# Shaping a minibinder against a streptococcal RES domain protein

Our target is a RES domain-containing protein from Streptococcus. The site we will look at is a largely helical surface, where hydrophobic side chains lie among lysines, with an acidic loop at one edge.

Here is the target: MGDTQIPLYHCNHESVTSELMKGKLVISQHPNDDSWGGRGMYFWDNLGNARYWSKQKCGETKIVRCVVNFNFDDDILDLTDYYIESKFAKLLSLTGDFIKDKPIGKKIDYLCKNIGYKIVRFFGEYEQTPQTDLINDTNIPNKLTNKVKIIYCVKNNNLIISDFKEFEVKEL

And here is our starting binder, 69 residues long: GMSPEEQRETAARVRKLRRESMKLLDRSPSEADLAQFAILFAAPPDAETEAQLRVLLAHLQREDAERRQ

This is the structural model for those sequences.
């Protein structure tokens, strides 16, 4: 049993979400993953983002929430922590030329393979997030943004998941 | 040589040793220790790498203990 339990949200077509509802992670590689966290199953940290961004998927989709269980000190590569990111940047610069010019997803895959991380957390940039009157209010400047999202990428099938719940992507 | 199962077991131990070393390197000011770790990080996950990682980890543990005193 790990010391960390987090509810996470995955949106996909039913062939994938039905497997997740049965407790089975679907770890896969897609071409665009090289610009993200690499090979894995991607999760949102909240239902609203899962719903909003599900509009980019073709066909009928569903959202599954599950509680993901892991040991925080052992199992996660947390790139939202600047000191962790900075240390790994230095490690990779010392490791050799074969990784220096690879896309970020390949670098993350290499780190996870060699250390055995089960899950990665990072900030994803979503420039297309619509402006709102609260955060994007141009009348009164502020330091907040709605264009950066917390994303989790699960790297292997060994991660413990539980407490499955399904949500529709449509809202009234 | 090693059987495929023994190879997998050795690789798993190497990954664990790398994780433990990285935890201590997060608190270490030593650039030399990080450079040595980088060599072992890029090395194949075989018995020689395992042995060298055990030596490095013991060194990191001693340095960490001294810093806590």
């Amino acid at each position: 049993m790990g010391d960390t339990q987090i509810p996470l949200y995955h949106c996909n077509h039913e062939s994938v979400t039905s497997e997740l509802m049965k407790g089975k992670l679907v770890i896969s590689q897609h071409p665009n993953d090289d610009s993200w966290g690499g090979r894995g199953m991607y999760f949102w940290d909240n239902l609203g983002n899962a719903r909003y961004w599900s509009k980019q998927k073709c066909g009928e989709t569903k959202i599954v929430r599950c509680v993901v269980n892991f040991n925080f000190d052992d199992d996660i590569l947390d790139l939202t922590d600047y000191y962790i990111e900075s240390k790994f940047a230095k490690l990779l610069s010392l490791t050799g030329d074969f990784i220096k010019d690879k896309p970020i997803g390949k670098k993350i895959d290499y780190l996870c393979k060699n250390i055995g991380y089960k899950i990665v957390r990072f900030f994803g940039e979503y420039e297309q997030t619509p402006q709102t009157d609260l955060i994007n209010d141009t009348n009164i400047p502020n330091k907040l943004t709605n264009k950066v999202k917390i994303i989790y990428c699960v790297k292997n099938n060994n991660l413990i998941i539980s407490d499955f719940k399904e949500f529709e992507v449509k809202e009234l | 040589g090693m059987s495929p199962e023994e190879q997998r077991e050795t690789a798993a131990r190497v990954r664990k040793l790398r994780r433990e070393s990285m935890k201590l390197l997060d608190r270490s000011p030593s650039e030399a220790d990080l450079a040595q770790f980088a060599i072992l990080f890029a090395a194949p996950p075989d018995a020689e790498t395992e042995a060298q990682l055990r030596v490095l980890l013991a060194h990191l543990q001693r340095e960490d203990a001294e810093r806590r005193q």

Every structure and outcome you will see is a computer prediction, with no binding measurements behind it.

At the outset, the binder's first helix runs past target Asn114, Ile115, Asp74 and Lys87. Its second helix lays hydrophobic side chains against target Leu91, Leu94 and Tyr110. We compare each candidate with the best design so far, which we call the parent sequence. Substitutions are always in the binder.

## 1. Arg15→His/Phe41→Asp

Under Arg15→His/Phe41→Asp, predicted binding is far worse. In the parent, Arg15 rests against target Asn114 and Ile115, while Phe41 nestles among Leu91, Tyr110, Leu111, Asn114 and Ile115. The candidate has no reliable placement on the target. Burying a charged aspartate in such oily surroundings is probably costly, but we cannot separate that from the loss of the arginine.

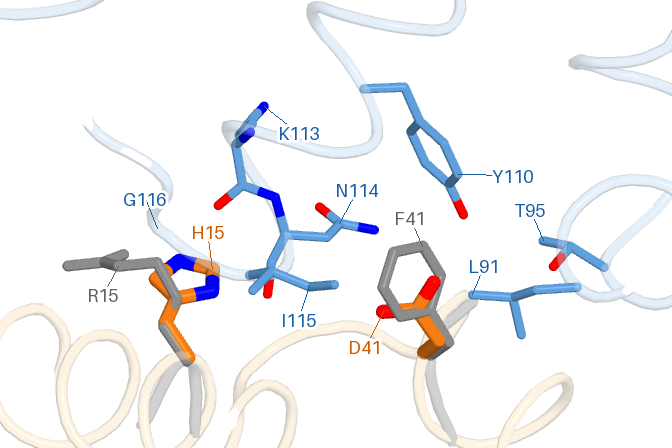
Arg15→His/Phe41→Asp is overlaid on the parent's pose near target Leu91, Tyr110, Asn114 and Ile115, with old side chains gray, new ones orange and target residues blue. The close-ups each come from a single predicted structure, whose polar contacts are dashed; a bond that most other predictions lack is treated as absent in the text.

## 2. Asp26→Leu

Next we look at Asp26→Leu, and the prediction is greatly enhanced binding. Asp26, in the first helix, only grazes target Lys87. Leucine packs against both Lys87 and Ile84, and the backbone of binder Ser28 gains a hydrogen bond to Lys87.

You might expect an acid to suit a neighboring lysine. But lysine has a long hydrocarbon stem, and together with Ile84 it seems to offer a surface better matched by leucine. This candidate becomes the parent sequence.

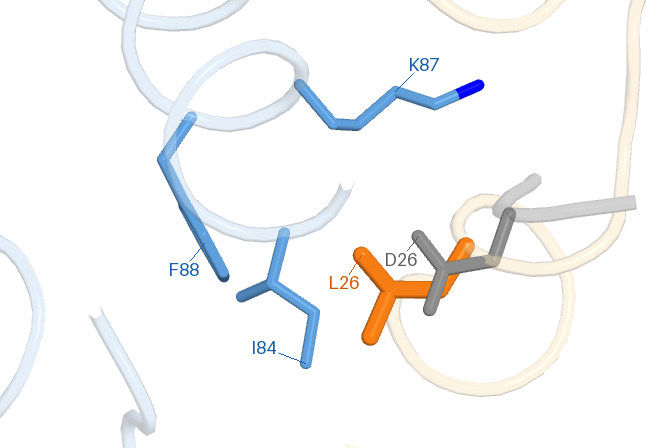
Asp26→Leu is shown with target Ile84, Lys87 and Phe88.

## 3. Pro29→Asp

With Pro29→Asp in place, the binder is expected to bind about the same. This position lies in the loop between the first two helices, and neither residue makes lasting contact with the target. We keep proline.

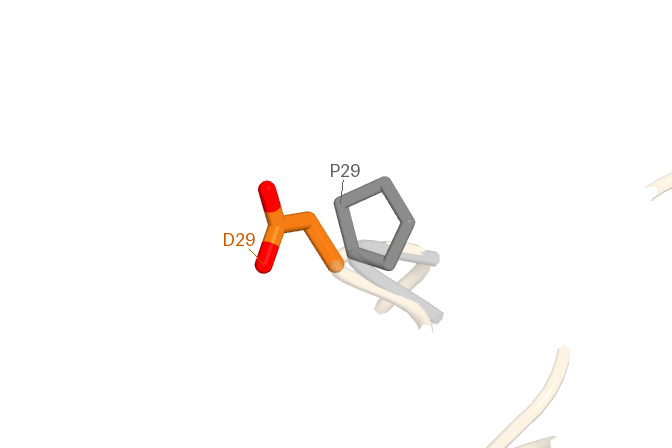
Pro29→Asp is shown, with no target residue near enough to draw.

## 4. Leu25→Tyr/Leu34→Ser

Set against the parent, Leu25→Tyr/Leu34→Ser is far inferior in predicted binding. Tyr25 keeps the hydrogen bond from its backbone to target Lys87 and adds further contact with that residue. In the second helix, however, Leu34 reaches target Lys87, Lys90, Leu91 and Leu94, whereas serine reaches only Lys90. Uncovering those leucines is the likelier cause, although neither substitution is tested alone.

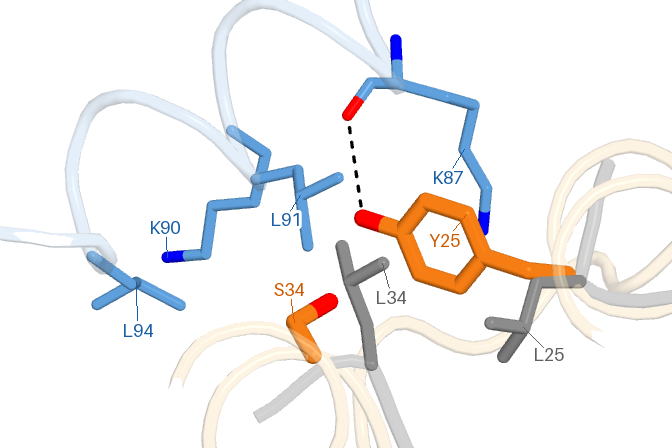
Leu25→Tyr/Leu34→Ser is shown with target Lys87, Lys90, Leu91 and Leu94.

## 5. Ala42→Leu

Ala42→Leu underperforms the parent in modelled binding. Alanine, in the second helix, just brushes target Thr95, Phe98 and Tyr110, while leucine packs against Thr95 and Phe98. Yet its binder neighbor Phe41 now touches Thr95 and loses Leu91. The extra bulk may buy new contact at the expense of a better fit next door.

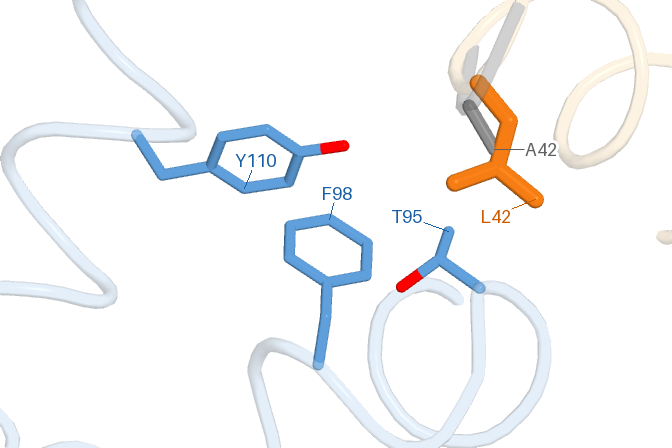
Ala42→Leu is shown with target Thr95, Phe98 and Tyr110.

## 6. Ala58→Pro

The complex with Ala58→Pro is computed to hold about as tightly as the parent's. Position 58 lies in the third helix, off the interface before and after. Proline can disrupt a helix, but here some contacts around target Asn114 and Ile115 shuffle with no clear net effect. Alanine stays.

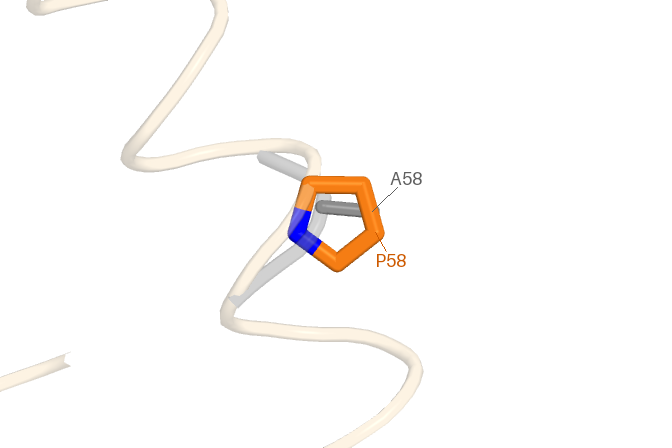
Ala58→Pro is shown, with no target residue in range.

## 7. Arg19→Val

Under Arg19→Val, predicted binding is worse. Both side chains pack against target Asp74 and Ile115, so the contacts at this position do not explain the drop. Perhaps a positive charge near Asp74 helps, or perhaps valine, a poorer helix former, unsettles the first helix.

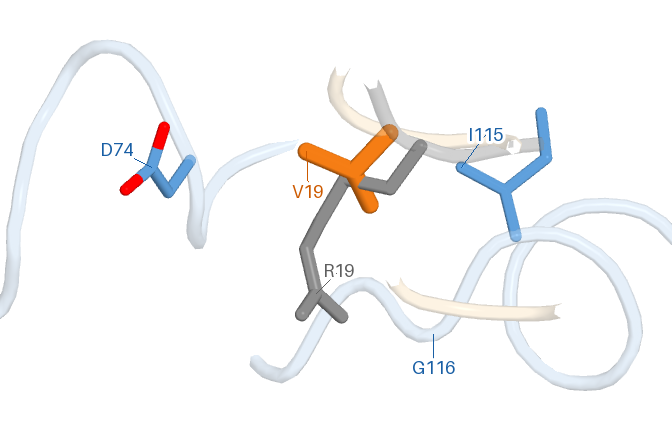
Arg19→Val is shown with target Asp74, Ile115 and Gly116.

## 8. Phe41→Leu/His59→Tyr

For Phe41→Leu/His59→Tyr, the prediction is sharply reduced binding. The pair removes the aromatic ring that sits among target Leu91, Tyr110, Leu111 and Ile115, and alters a third-helix position that makes no stable contact. No dependable complex emerges, so we cannot assign the loss to either change. The parent sequence stands.

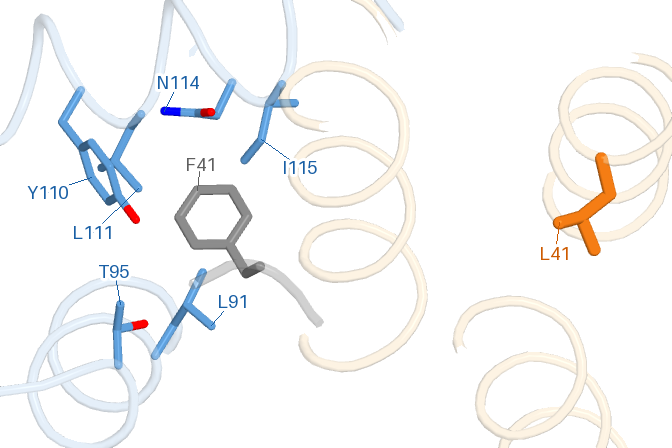
Phe41→Leu is overlaid on the parent's pose, with target Leu91, Tyr110, Leu111 and Ile115.

## 9. Phe41→Leu/Gln52→Arg

With Phe41→Leu/Gln52→Arg in place, the binder is expected to bind better. Leu41 keeps target Leu91, Tyr110 and Ile115, gives up packing against Leu111 and Asn114, and forms a hydrogen bond from its backbone to Tyr110. Binder Ala42 now meets target Phe98, and binder Arg18 gains Ile115 and a hydrogen bond to the backbone of Asn114. Position 52, in the third helix, stays off the interface.

The smaller side chain might let the helix settle closer. But the same leucine appears in the previous candidate, and the contacts do not explain the opposite outcomes. Credit goes to the pair, and both substitutions enter the parent sequence.

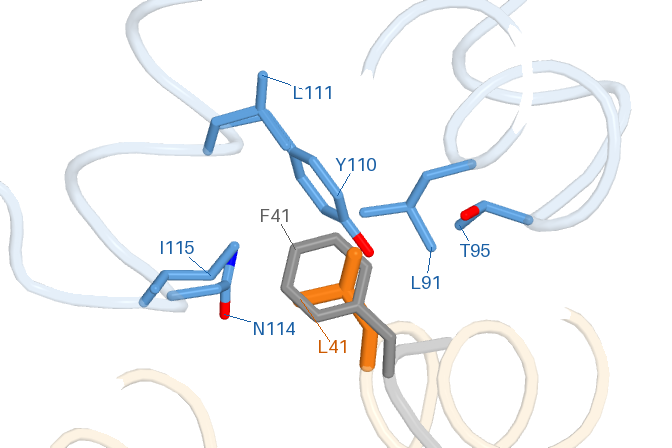
Phe41→Leu is shown with target Leu91, Tyr110, Leu111 and Ile115.

## 10. Ser3→Thr

Set against the new parent, Ser3→Thr is essentially indistinguishable in predicted binding. This is a conservative exchange near the binder's N terminus, where neither residue engages the target. We keep serine.

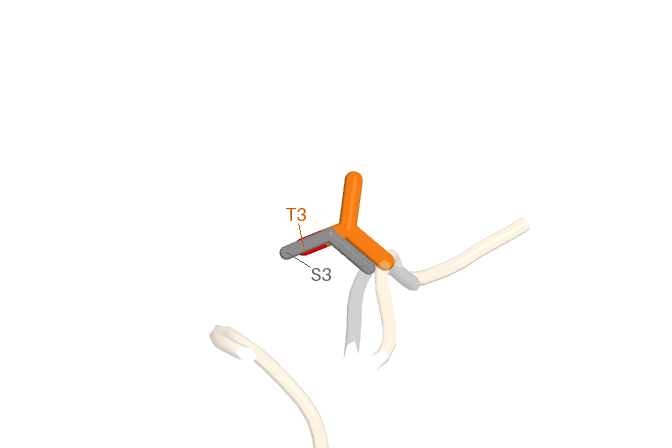
Ser3→Thr is shown, with no target residue close by.

## 11. Arg18→Tyr/Ala38→Gln

Arg18→Tyr/Ala38→Gln falls far short of the parent in modelled binding. Arg18 lies along target Asn114 and Ile115 and hydrogen-bonds to the Asn114 backbone, while Ala38 fits against target Leu94. The candidate's position on the target is too uncertain to interpret. A rigid tyrosine may fail to reproduce arginine's bond, a larger, polar glutamine may crowd Leu94, or both.

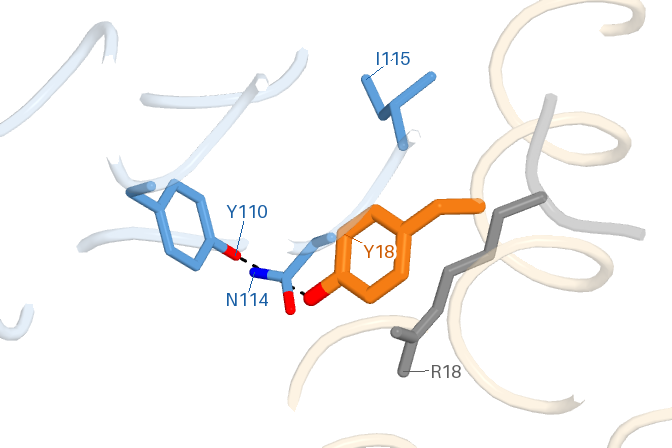
Arg18→Tyr is shown with target Tyr110, Asn114 and Ile115.

## 12. Phe37→Trp

The complex with Phe37→Trp is computed to hold far less tightly. From the second helix, both rings pack against target Leu91 and Ile115, but with tryptophan present, binder Leu41 loses Ile115. That suggests crowding, though this modest rearrangement hardly accounts for so large a drop.

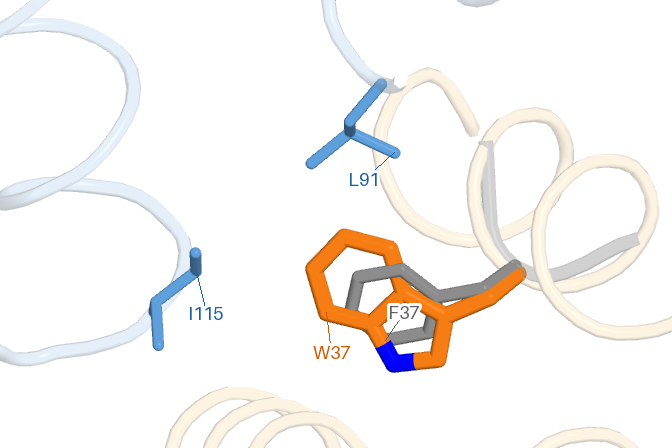
Phe37→Trp is shown with target Leu91 and Ile115.

## 13. His59→Tyr/Glu63→Lys

Under His59→Tyr/Glu63→Lys, predicted binding is essentially unaffected, and we keep the parent. Both positions lie in the third helix and stay clear of the target. Notice that Tyr59 is tolerated here, just as Leu41 is in candidate 9. Their poor showing together in candidate 8 remains unexplained.

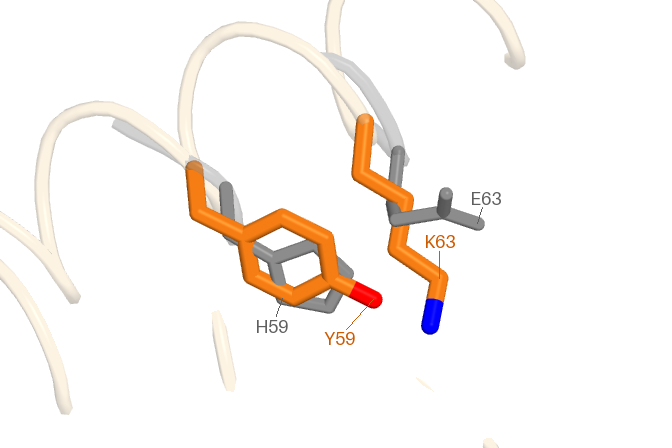
His59→Tyr/Glu63→Lys is shown, with no target residue near enough to draw.

## 14. Arg15→Trp/Lys23→His

Turning to Arg15→Trp/Lys23→His, the prediction is greatly reduced binding. In the parent, Arg15 touches target Asn114, and Lys23 packs against target Asp73 and forms a salt bridge with Asp74. The candidate finds no convincing pose. Histidine is shorter than lysine and mostly neutral, so it would probably lose that bridge, but the bulky tryptophan could also contribute.

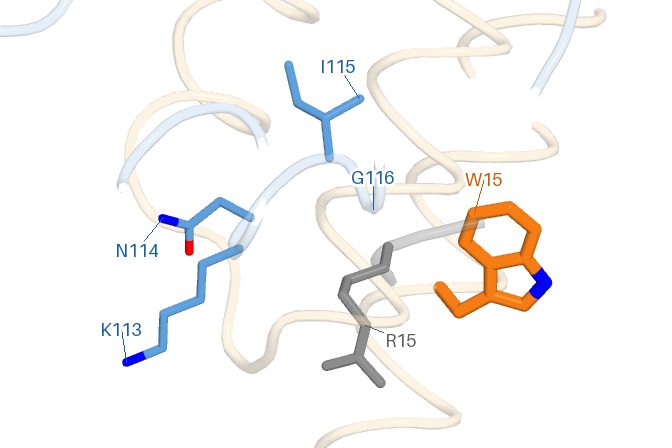
Arg15→Trp is overlaid on the parent's pose, with target Lys113, Asn114, Ile115 and Gly116.

## 15. Lys23→Ala/Phe37→His

With Lys23→Ala/Phe37→His in place, the binder is expected to bind far worse. Alanine cannot form a salt bridge to target Asp74, and histidine brings a polar ring to where Phe37 covers target Leu91 and Ile115. Again there is no trustworthy pose, and either change could be responsible.

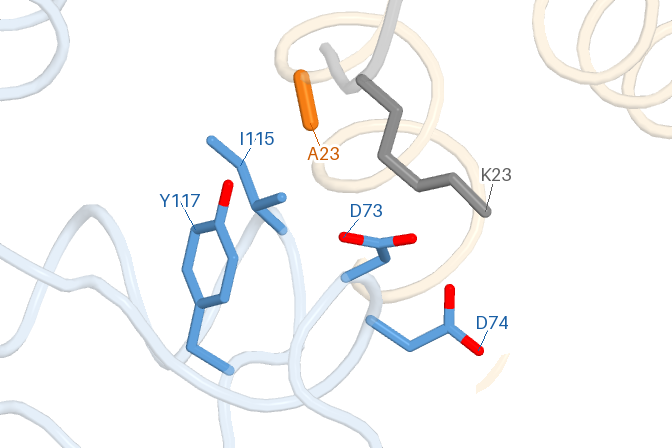
Lys23→Ala is overlaid on the parent's pose, with target Asp73, Asp74, Ile115 and Tyr117.

## What this target wants

Our best design is candidate 9, carrying Asp26→Leu/Phe41→Leu/Gln52→Arg. It has a confidently modelled interface and is predicted to bind far better than the starting binder.

Here is its sequence: GMSPEEQRETAARVRKLRRESMKLLLRSPSEADLAQFAILLAAPPDAETEARLRVLLAHLQREDAERRQ

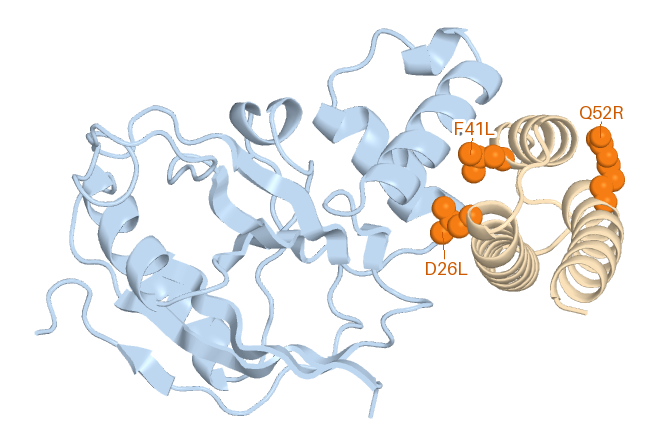
The final complex shows the target in pale blue and the binder in pale orange, with side chains that differ from the start as orange spheres.

First, the predictions favor well-fitted hydrophobic side chains. The clearest single gain comes from binder Leu26 against target Ile84 and Lys87. On the second helix, binder Leu34, Phe37 and Leu41 together cover target Leu91, Leu94, Tyr110 and Ile115, with Leu41 favored only alongside Arg52. Small alanines at binder positions 38 and 42 meet target Leu94 and Phe98.

Second, they favor keeping long, basic side chains on the first helix: Arg15 and Arg18 at target Asn114, and Arg19 and Lys23 at Asp74. Of these, only Arg19 is tested alone. Binder Met22 against target Phe88 and the salt bridge from binder Glu31 to target Lys90 are also part of the interface, though neither is varied.

Finally, the predictions argue against extra bulk at binder positions 37 and 42 and, less directly, against polar or charged residues at 34, 37, 38 and 41. They favor covering the target's hydrophobic patch without crowding it, while keeping positive charge beside its acidic loop.